Designing a minibinder against Ag1

Target, Ag1: MQHWPLCILLLCLVFCDVSTQRKKKTVQTLSRGWGDDISWAQTYEEGLAKAAKSKKPLMIIHHLEDCPHSIALKKAFSEHQSIQRMAKSEFIMLNLVHETTDTHLAPDGFYVPRIMFVDPTLTVRADIVGKYANRMYTYEPDDIDFLAENMIKAKILLKEEHEEHDDL

Starting binder: QEEEEEYSEEEMAEFAEEFRERLPGLYISFVDWLRRNPGAPKSERSRAFRRYKRTFLRVMELMEQ

Here is the predicted structure of the unmutated complex.
Amino acid sequence: MQHWPLCILLLCLVFCDVSTQRKKKTVQTLSRGWGDDISWAQTYEEGLAKAAKSKKPLMIIHHLEDCPHSIALKKAFSEHQSIQRMAKSEFIMLNLVHETTDTHLAPDGFYVPRIMFVDPTLTVRADIVGKYANRMYTYEPDDIDFLAENMIKAKILLKEEHEEHDDL
Amino acid sequence: QEEEEEYSEEEMAEFAEEFRERLPGLYISFVDWLRRNPGAPKSERSRAFRRYKRTFLRVMELMEQ
């Protein structure tokens, strides 16, 4: 009996198992297609706690699985190299598959997709807006570079507030 | 259940100061709820406060893990 086939089978099973876990993560996992290399918080409270502890901004994405606008934005988001890099290392990331019921996360009404930023003090940054006056916190796929700019803005504003608070 | 978690105005104010000290954004959120609901009866204010308190306690617990 040869040992090689068993070793190859075991390696294939482990490799396939890891690959299967990654694919299943996009269906039942916390990434939900927004990027598998990002460490996604599980709940709102977990996202808040991680942001407060790490001093990183929290980025919250509300979406629905059967919403065409959410699906289109998700594709653009997951394919954007700069956004994925920032989300992986510089943000606490959370995505929730429902409309928010918290008016502080929805100052202009309820809709999806919705992207809100939260400071480590847990202040909702309603001042960071997209391009649309009637839906200030949504983005179209063509706006994806503007979303990346707003992520940079969220980091800069957080840094300035911390330095100002500490100096004063 | 007669022993529902009803909070006095003083208790809510004192605990809200803890929000402000430790998690200022959560304090702002509760104060904003009160401003948007100025005629809310005490029972409704107490229920809102319990939601914010539950969030606060959970966040503080998670931060200490």
């Amino acid at each position: 009996m040869q040992h090689w086939p068993l070793c190859i089978l075991l390696l294939c099973l482990v490799f396939c198992d890891v690959s299967t876990q990654r694919k299943k993560k996009t269906v039942q996992t916390l990434s939900r297609g927004w990027g598998d290399d990002i460490s996604w918080a599980q709940t709102y409270e977990e996202g808040l706690a991680k942001a407060a502890k790490s001093k990183k901004p929290l980025m919250i994405i509300h979406h629905l699985e059967d919403c065409p606008h959410s699906i289109a934005l998700k594709k653009a988001f997951s394919e954007h190299q700069s956004i994925q890099r920032m989300a992986k290392s510089e943000f606490i990331m959370l995505n929730l598959v429902h409309e928010t019921t918290d008016t502080h996360l929805a100052p202009d009404g309820f809709y999806v997709p919705r992207i809100m930023f939260v400071d480590p003090t847990l202040t909702v940054r309603a001042d960071i807006v997209g391009k649309y006056a009637n839906r200030m916190y949504t983005y179209e796929p063509d706006d994806i570079d503007f979303l990346a700019e707003n992520m940079i803005k969220a980091k800069i504003l957080l840094k300035e507030e911390h330095e100002e608070h500490d100096d004063l | 259940q007669e022993e529902e978690e009803e909070y006095s105005e003083e208790e809510m104010a004192e605990f809200a100061e803890e929000f402000r000290e430790r998690l200022p954004g959560l304090y702002i959120s509760f104060v904003d709820w009160l401003r948007r609901n100025p005629g809310a009866p005490k029972s409704e204010r107490s229920r809102a406060f319990r939601r914010y308190k539950r969030t606060f306690l959970r966040v503080m617990e998670l931060m200490e893990q």

Every structure and effect on binding described here is computed, not measured.

Binder E9 lies in helix 1 of a starting design with no reliable placement on Ag1. Does E9D move binding up, down, or leave it flat?

Prediction: Flat. The shorter side chain keeps the negative charge, and the binder remains unplaced. The starting design stays the baseline.

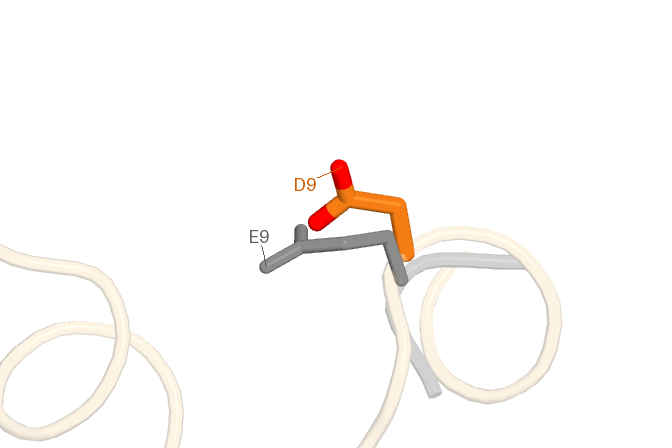
E9D, with no target residue nearby; close-ups show old side chains in gray, new ones in orange and target residues in blue. Only one of the repeated predictions is pictured each time, with dashes for its possible hydrogen bonds; the text goes by what most predictions agree on, which may be fewer bonds.

Would S29N in helix 2, with R51E, Y52M and M63I in helix 3, make this unplaced design a better binder?

Prediction: Yes, a better binder, and the new baseline. N29 rests on target H104, hydrogen-bonds to it through its own backbone, and also bonds to the backbone of target L122. I63 packs against target A49 and K53, E51 grazes target T101, and M52 makes no lasting contact. A polar anchor and a hydrophobic patch probably settle the binder, though no mutation is tested alone.

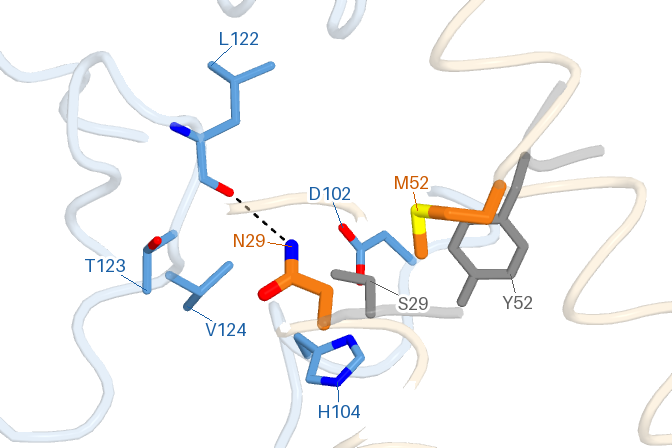
S29N and Y52M, with target H104, L122 and V124.

Binder G25, in helix 2, shares a backbone-to-backbone hydrogen bond with target T121. Is G25M a gain, a loss, or a wash?

Prediction: A loss. The binder no longer docks reliably. Glycine, lacking a side chain, probably lets the backbones approach more closely than methionine can.

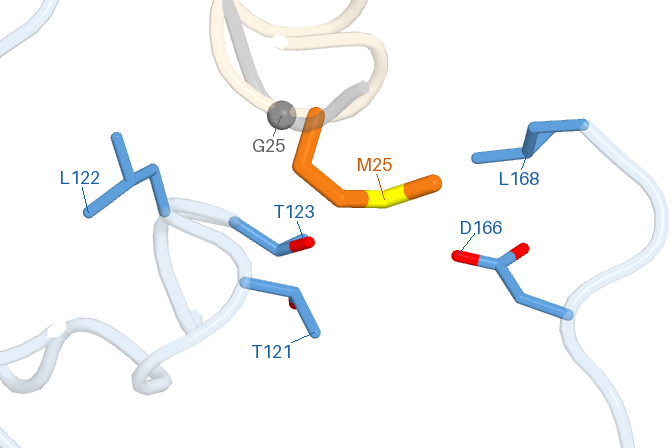
G25M, with target T121, L122 and T123.

Binder N29 bonds to target H104 and L122, while R58 in helix 3 lies against target E45. Which way does binding go with N29Y and R58Y?

Prediction: Sharply down, with no dependable pose. A tyrosine ring may be too large for the asparagine's site, and replacing arginine removes a positive charge beside a glutamate.

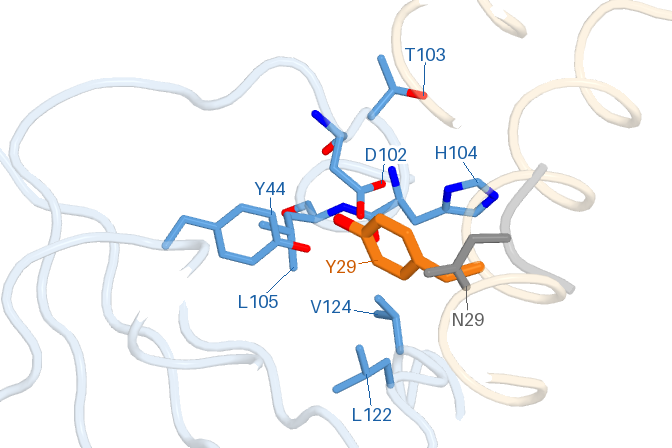
N29Y laid onto the earlier pose, with target H104, L122 and V124.

Binder loop residue L23 touches target L122, N29 bonds to target H104 and L122, R36 in helix 2 bonds to target T103, and I63 meets target A49 and K53. Would L23I, N29T, R36Y and I63E improve the binder?

Prediction: No, a far worse binder, without a settled position. Threonine may not reach asparagine's partners, and glutamate suits an alanine surface poorly, but the four effects cannot be separated.

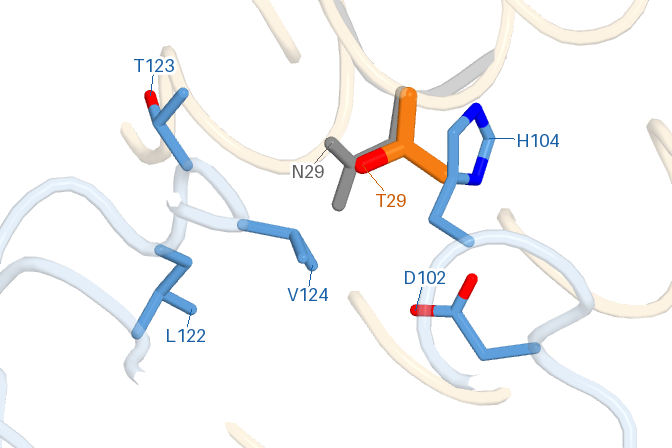
N29T laid onto the earlier pose, with target H104, L122 and V124.

Binder L23 rests on target L122, and T55 in helix 3 brushes target E45 and L48. Are L23H and T55E a gain, a loss, or a wash?

Prediction: A large loss, and docking becomes uncertain. A longer, charged side chain may fit badly beside target L48, although the histidine could also contribute.

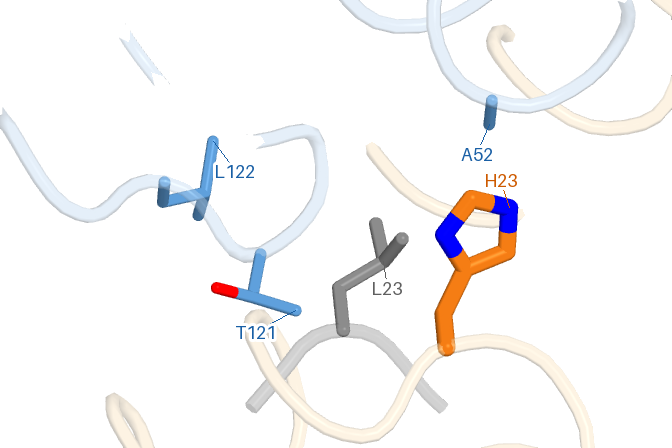
L23H, with target A52, T121 and L122.

Binder G25 and R36 bond to target T121 and T103 respectively. In helix 3, T55 skims target E45 and L48, and L62 packs against target E45 and A49. How does binding respond to G25E, R36H, T55K and L62F?

Prediction: Far down, with no clear pose. Crowding at position 25 is a plausible cause, given G25M, and position 55 again receives a long, charged residue.

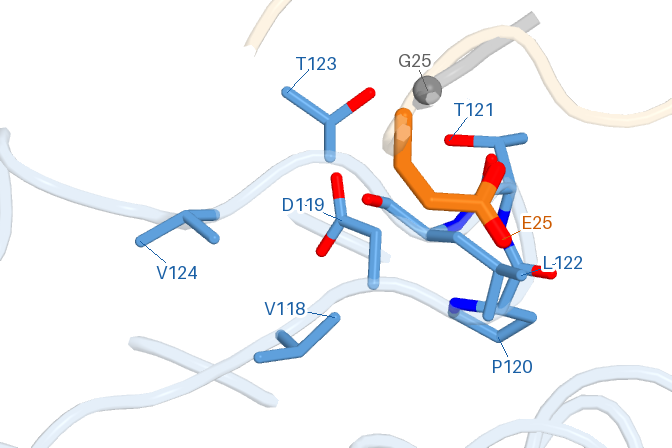
G25E laid onto the earlier pose, with target P120, T121 and L122.

Binder D32 in helix 2 leans on target H104, and L62 on target E45 and A49. Would ordering D32L with L62Y give a better binder?

Prediction: No, a worse one. Y62 hydrogen-bonds to target T43 and contacts E45, E46 and A49. L32 leaves target H104, which binder W33 now meets. The new contacts may not repay losing aspartate beside the histidine, or tyrosine may fit less well than leucine.

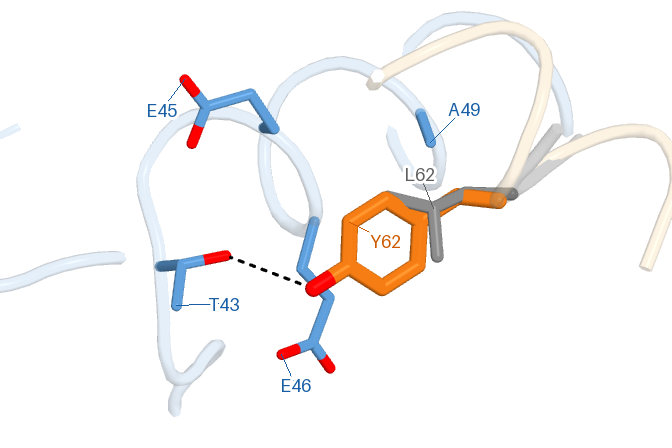
L62Y, with target T43, E45, E46 and A49.

Binder E51 only grazes target T101. Is E51H a gain, a loss, or a wash?

Prediction: A wash, so E51 stays. Histidine brushes target D102 instead, suggesting a peripheral position where negative charge is not essential.

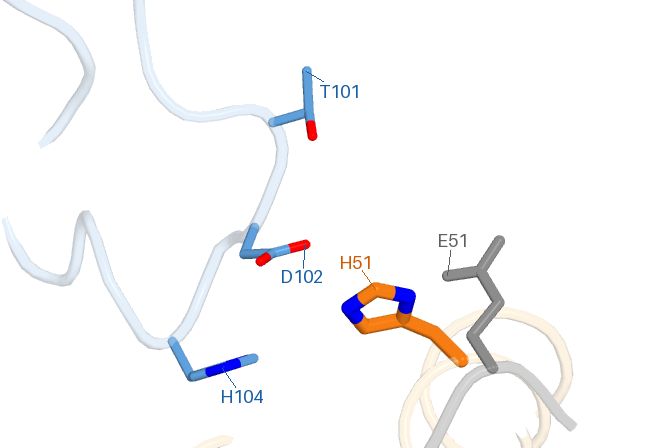
E51H, with target T101, D102 and H104.

Binder L23 sits against target L122. Does L23G send binding up, down, or neither?

Prediction: Neither, and the baseline keeps L23. Glycine gives up the contact at no evident cost. This hints that the earlier losses involving position 23 owe more to the accompanying mutations.

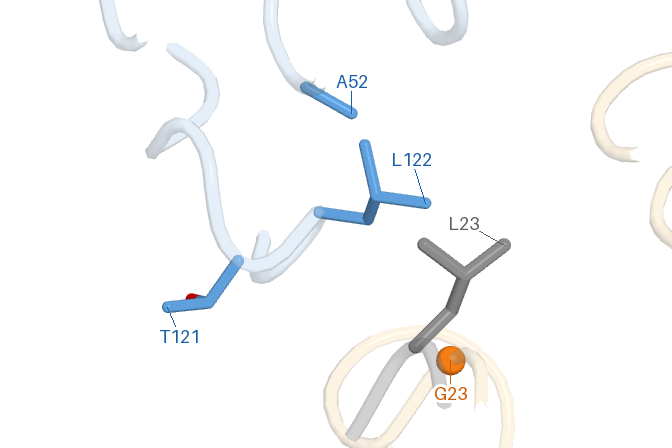
L23G, with target A52, T121 and L122.

Neither binder E4, in a loop, nor M60, in helix 3, touches Ag1 consistently. Would E4N with M60R bind better?

Prediction: Yes, and both join the baseline. Neither new residue holds a target contact, though binder L23 now also reaches target T121. Both mutations make the acidic binder less negative, but the contacts offer no clear explanation.

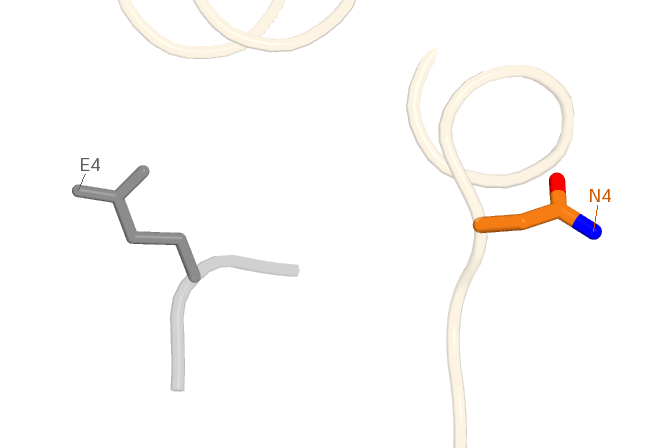
E4N, with the old binder laid onto the new pose and no target residue nearby.

Binder N29 now bonds to the backbones of target L122 and V124 and nestles among H104, T123 and V124. Binder E51 skims target T101, and I63 meets target A49 and K53. Are the reversions N29S, E51R and I63M a gain, a loss, or a wash?

Prediction: A large loss, leaving the binder unplaced. M52 remains, so it evidently cannot hold the pose without its partners from that earlier step. Serine may be too short to bridge the target backbone.

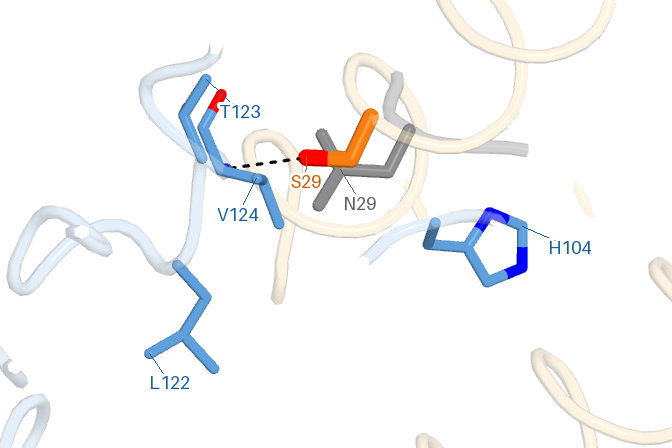
N29S, with target H104, L122, T123 and V124.

Binder L26 in helix 2 contacts target L122, while K42 and A48 in helix 3 have no regular target partner. Where do L26F, K42Q and A48V take binding?

Prediction: Up, and all three carry forward. V48 packs against target T103, while F26 and Q42 make no persistent contact. Binder I28 gains target T123, and L23 loses target T121. Valine's extra hydrophobic bulk or a small shift in seating may help, but the step isolates neither.

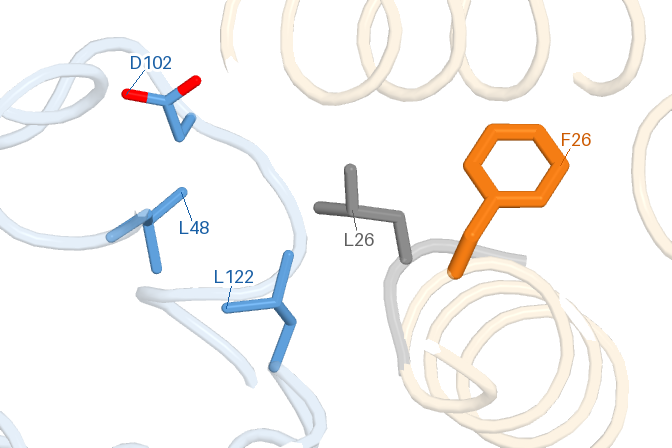
L26F, with target L48, D102 and L122.

Binder F19 and R22 in helix 1 lack stable target contacts, while I28 touches target T123 and M52 now touches target H104. Would F19M, R22E, I28P and M52F improve on the baseline?

Prediction: No, a worse binder. P28 loses its contact, F52 only brushes target D102 and H104, and N29 loses its hydrogen bond and packing with target V124. Proline may distort helix 2 right beside that asparagine.

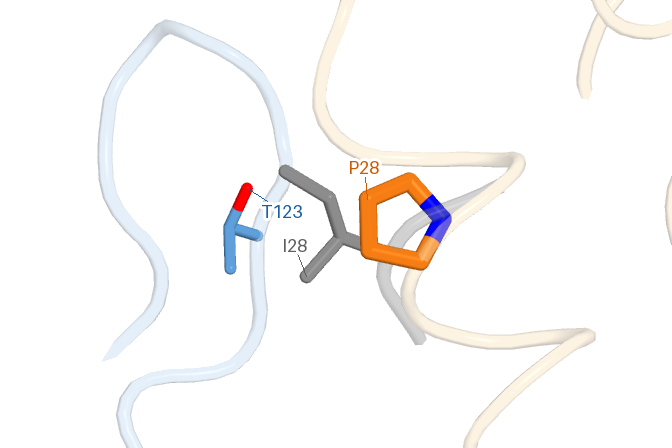
I28P, with target T123.

Binder N29 bonds to the backbones of target L122 and V124, and V48 rests on target T103. Are N29S and V48A a gain, a loss, or a wash?

Prediction: A large loss. S29 merely grazes target L122, T123 and V124, without the hydrogen bonds, and A48 loses its contact. Earlier baselines dock with A48, so the missing asparagine is the likelier cause.

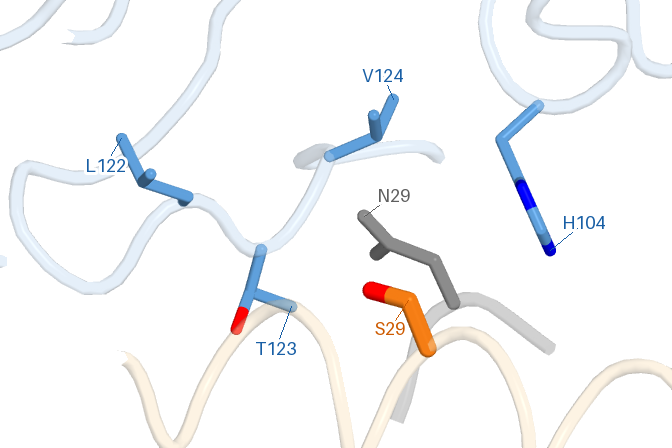
N29S, with target H104, L122, T123 and V124.

Binder R22, in helix 1, has no consistent partner on Ag1. Is binding up, down, or flat with R22H?

Prediction: Up, and H22 enters the baseline. Histidine makes no lasting target contact either, so the contacts leave this gain unexplained.

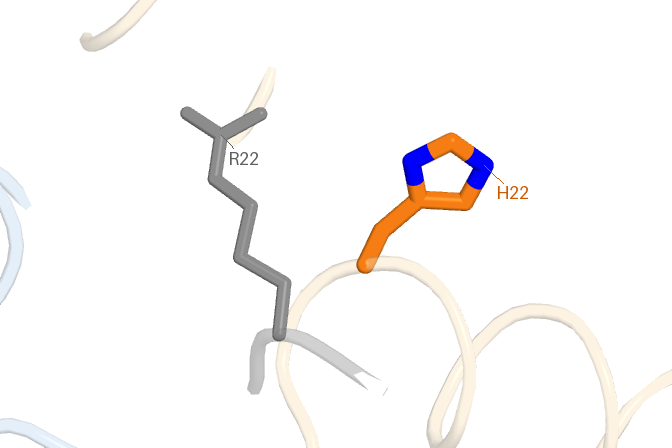
R22H, with no target residue nearby.

Binder G25 bonds to target T121, R58 lies against target E45, and V59 in helix 3 sits among target E45, L48 and A49. Would G25Y, R58Y and V59Y give a better binder?

Prediction: No, a far worse one, with no reliable placement. The bulky rings probably crowd the close backbone approach, the snug helix packing, or both.

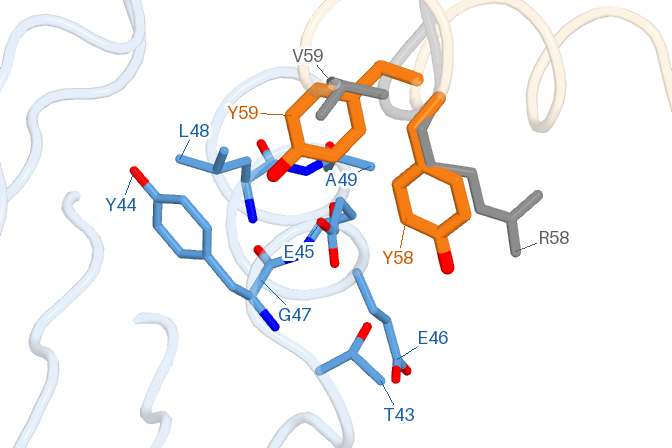
V59Y and R58Y laid onto the earlier pose, with target E45, L48 and A49.

Binder F26 now contacts target L122. In helix 3, R47 grazes target T103, R58 meets target E45, and I63 meets target A49 and K53. Are F26E, R47K, R58E and I63V a gain, a loss, or a wash?

Prediction: A large loss, without a settled pose. Plausible contributors are a charge beside hydrophobic target L122, the missing arginine beside target E45, and valine's shorter reach.

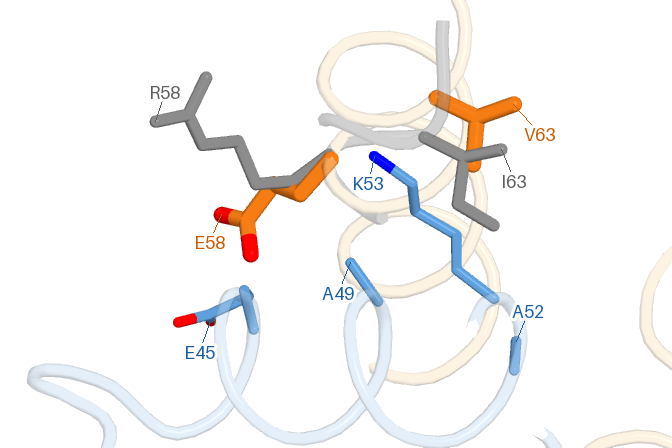
I63V and R58E laid onto the earlier pose, with target E45, A49 and K53.

The best design overall carries E4N, R22H, L26F, S29N, K42Q, A48V, R51E, Y52M, M60R and M63I. It has a confidently modelled interface and is predicted to bind far better than the start.

Final binder: QEENEEYSEEEMAEFAEEFREHLPGFYINFVDWLRRNPGAPQSERSRVFREMKRTFLRVRELIEQ

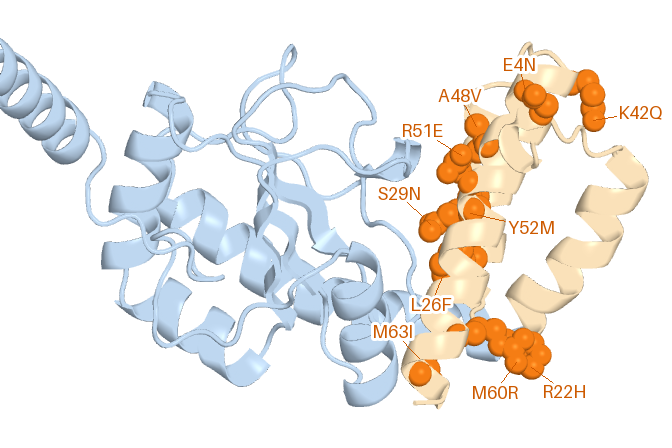
The final complex, with Ag1 in pale blue, the binder in pale orange and side chains that differ from the start as orange spheres.

The predictions favor a close fit against the target loop from T121 to V124. Binder G25 allows a backbone hydrogen bond to target T121, and N29 bonds to the backbones of target L122 and V124. Hydrophobic binder residues surround them: F26 and the dispensable L23 on target L122, I28 on target T123, and W33 and M52 on target H104.

Against the target helix from E45 to K53, they favor binder R58 beside the glutamate and aliphatic V59, L62 and I63 around target A49, though this evidence comes from combined mutations. They disfavor adding a side chain at position 25 or replacing N29 and, less certainly, proline at 28, long charged residues at 55, aromatic rings at 58, 59 or 62, and glutamate at 26, 58 or 63.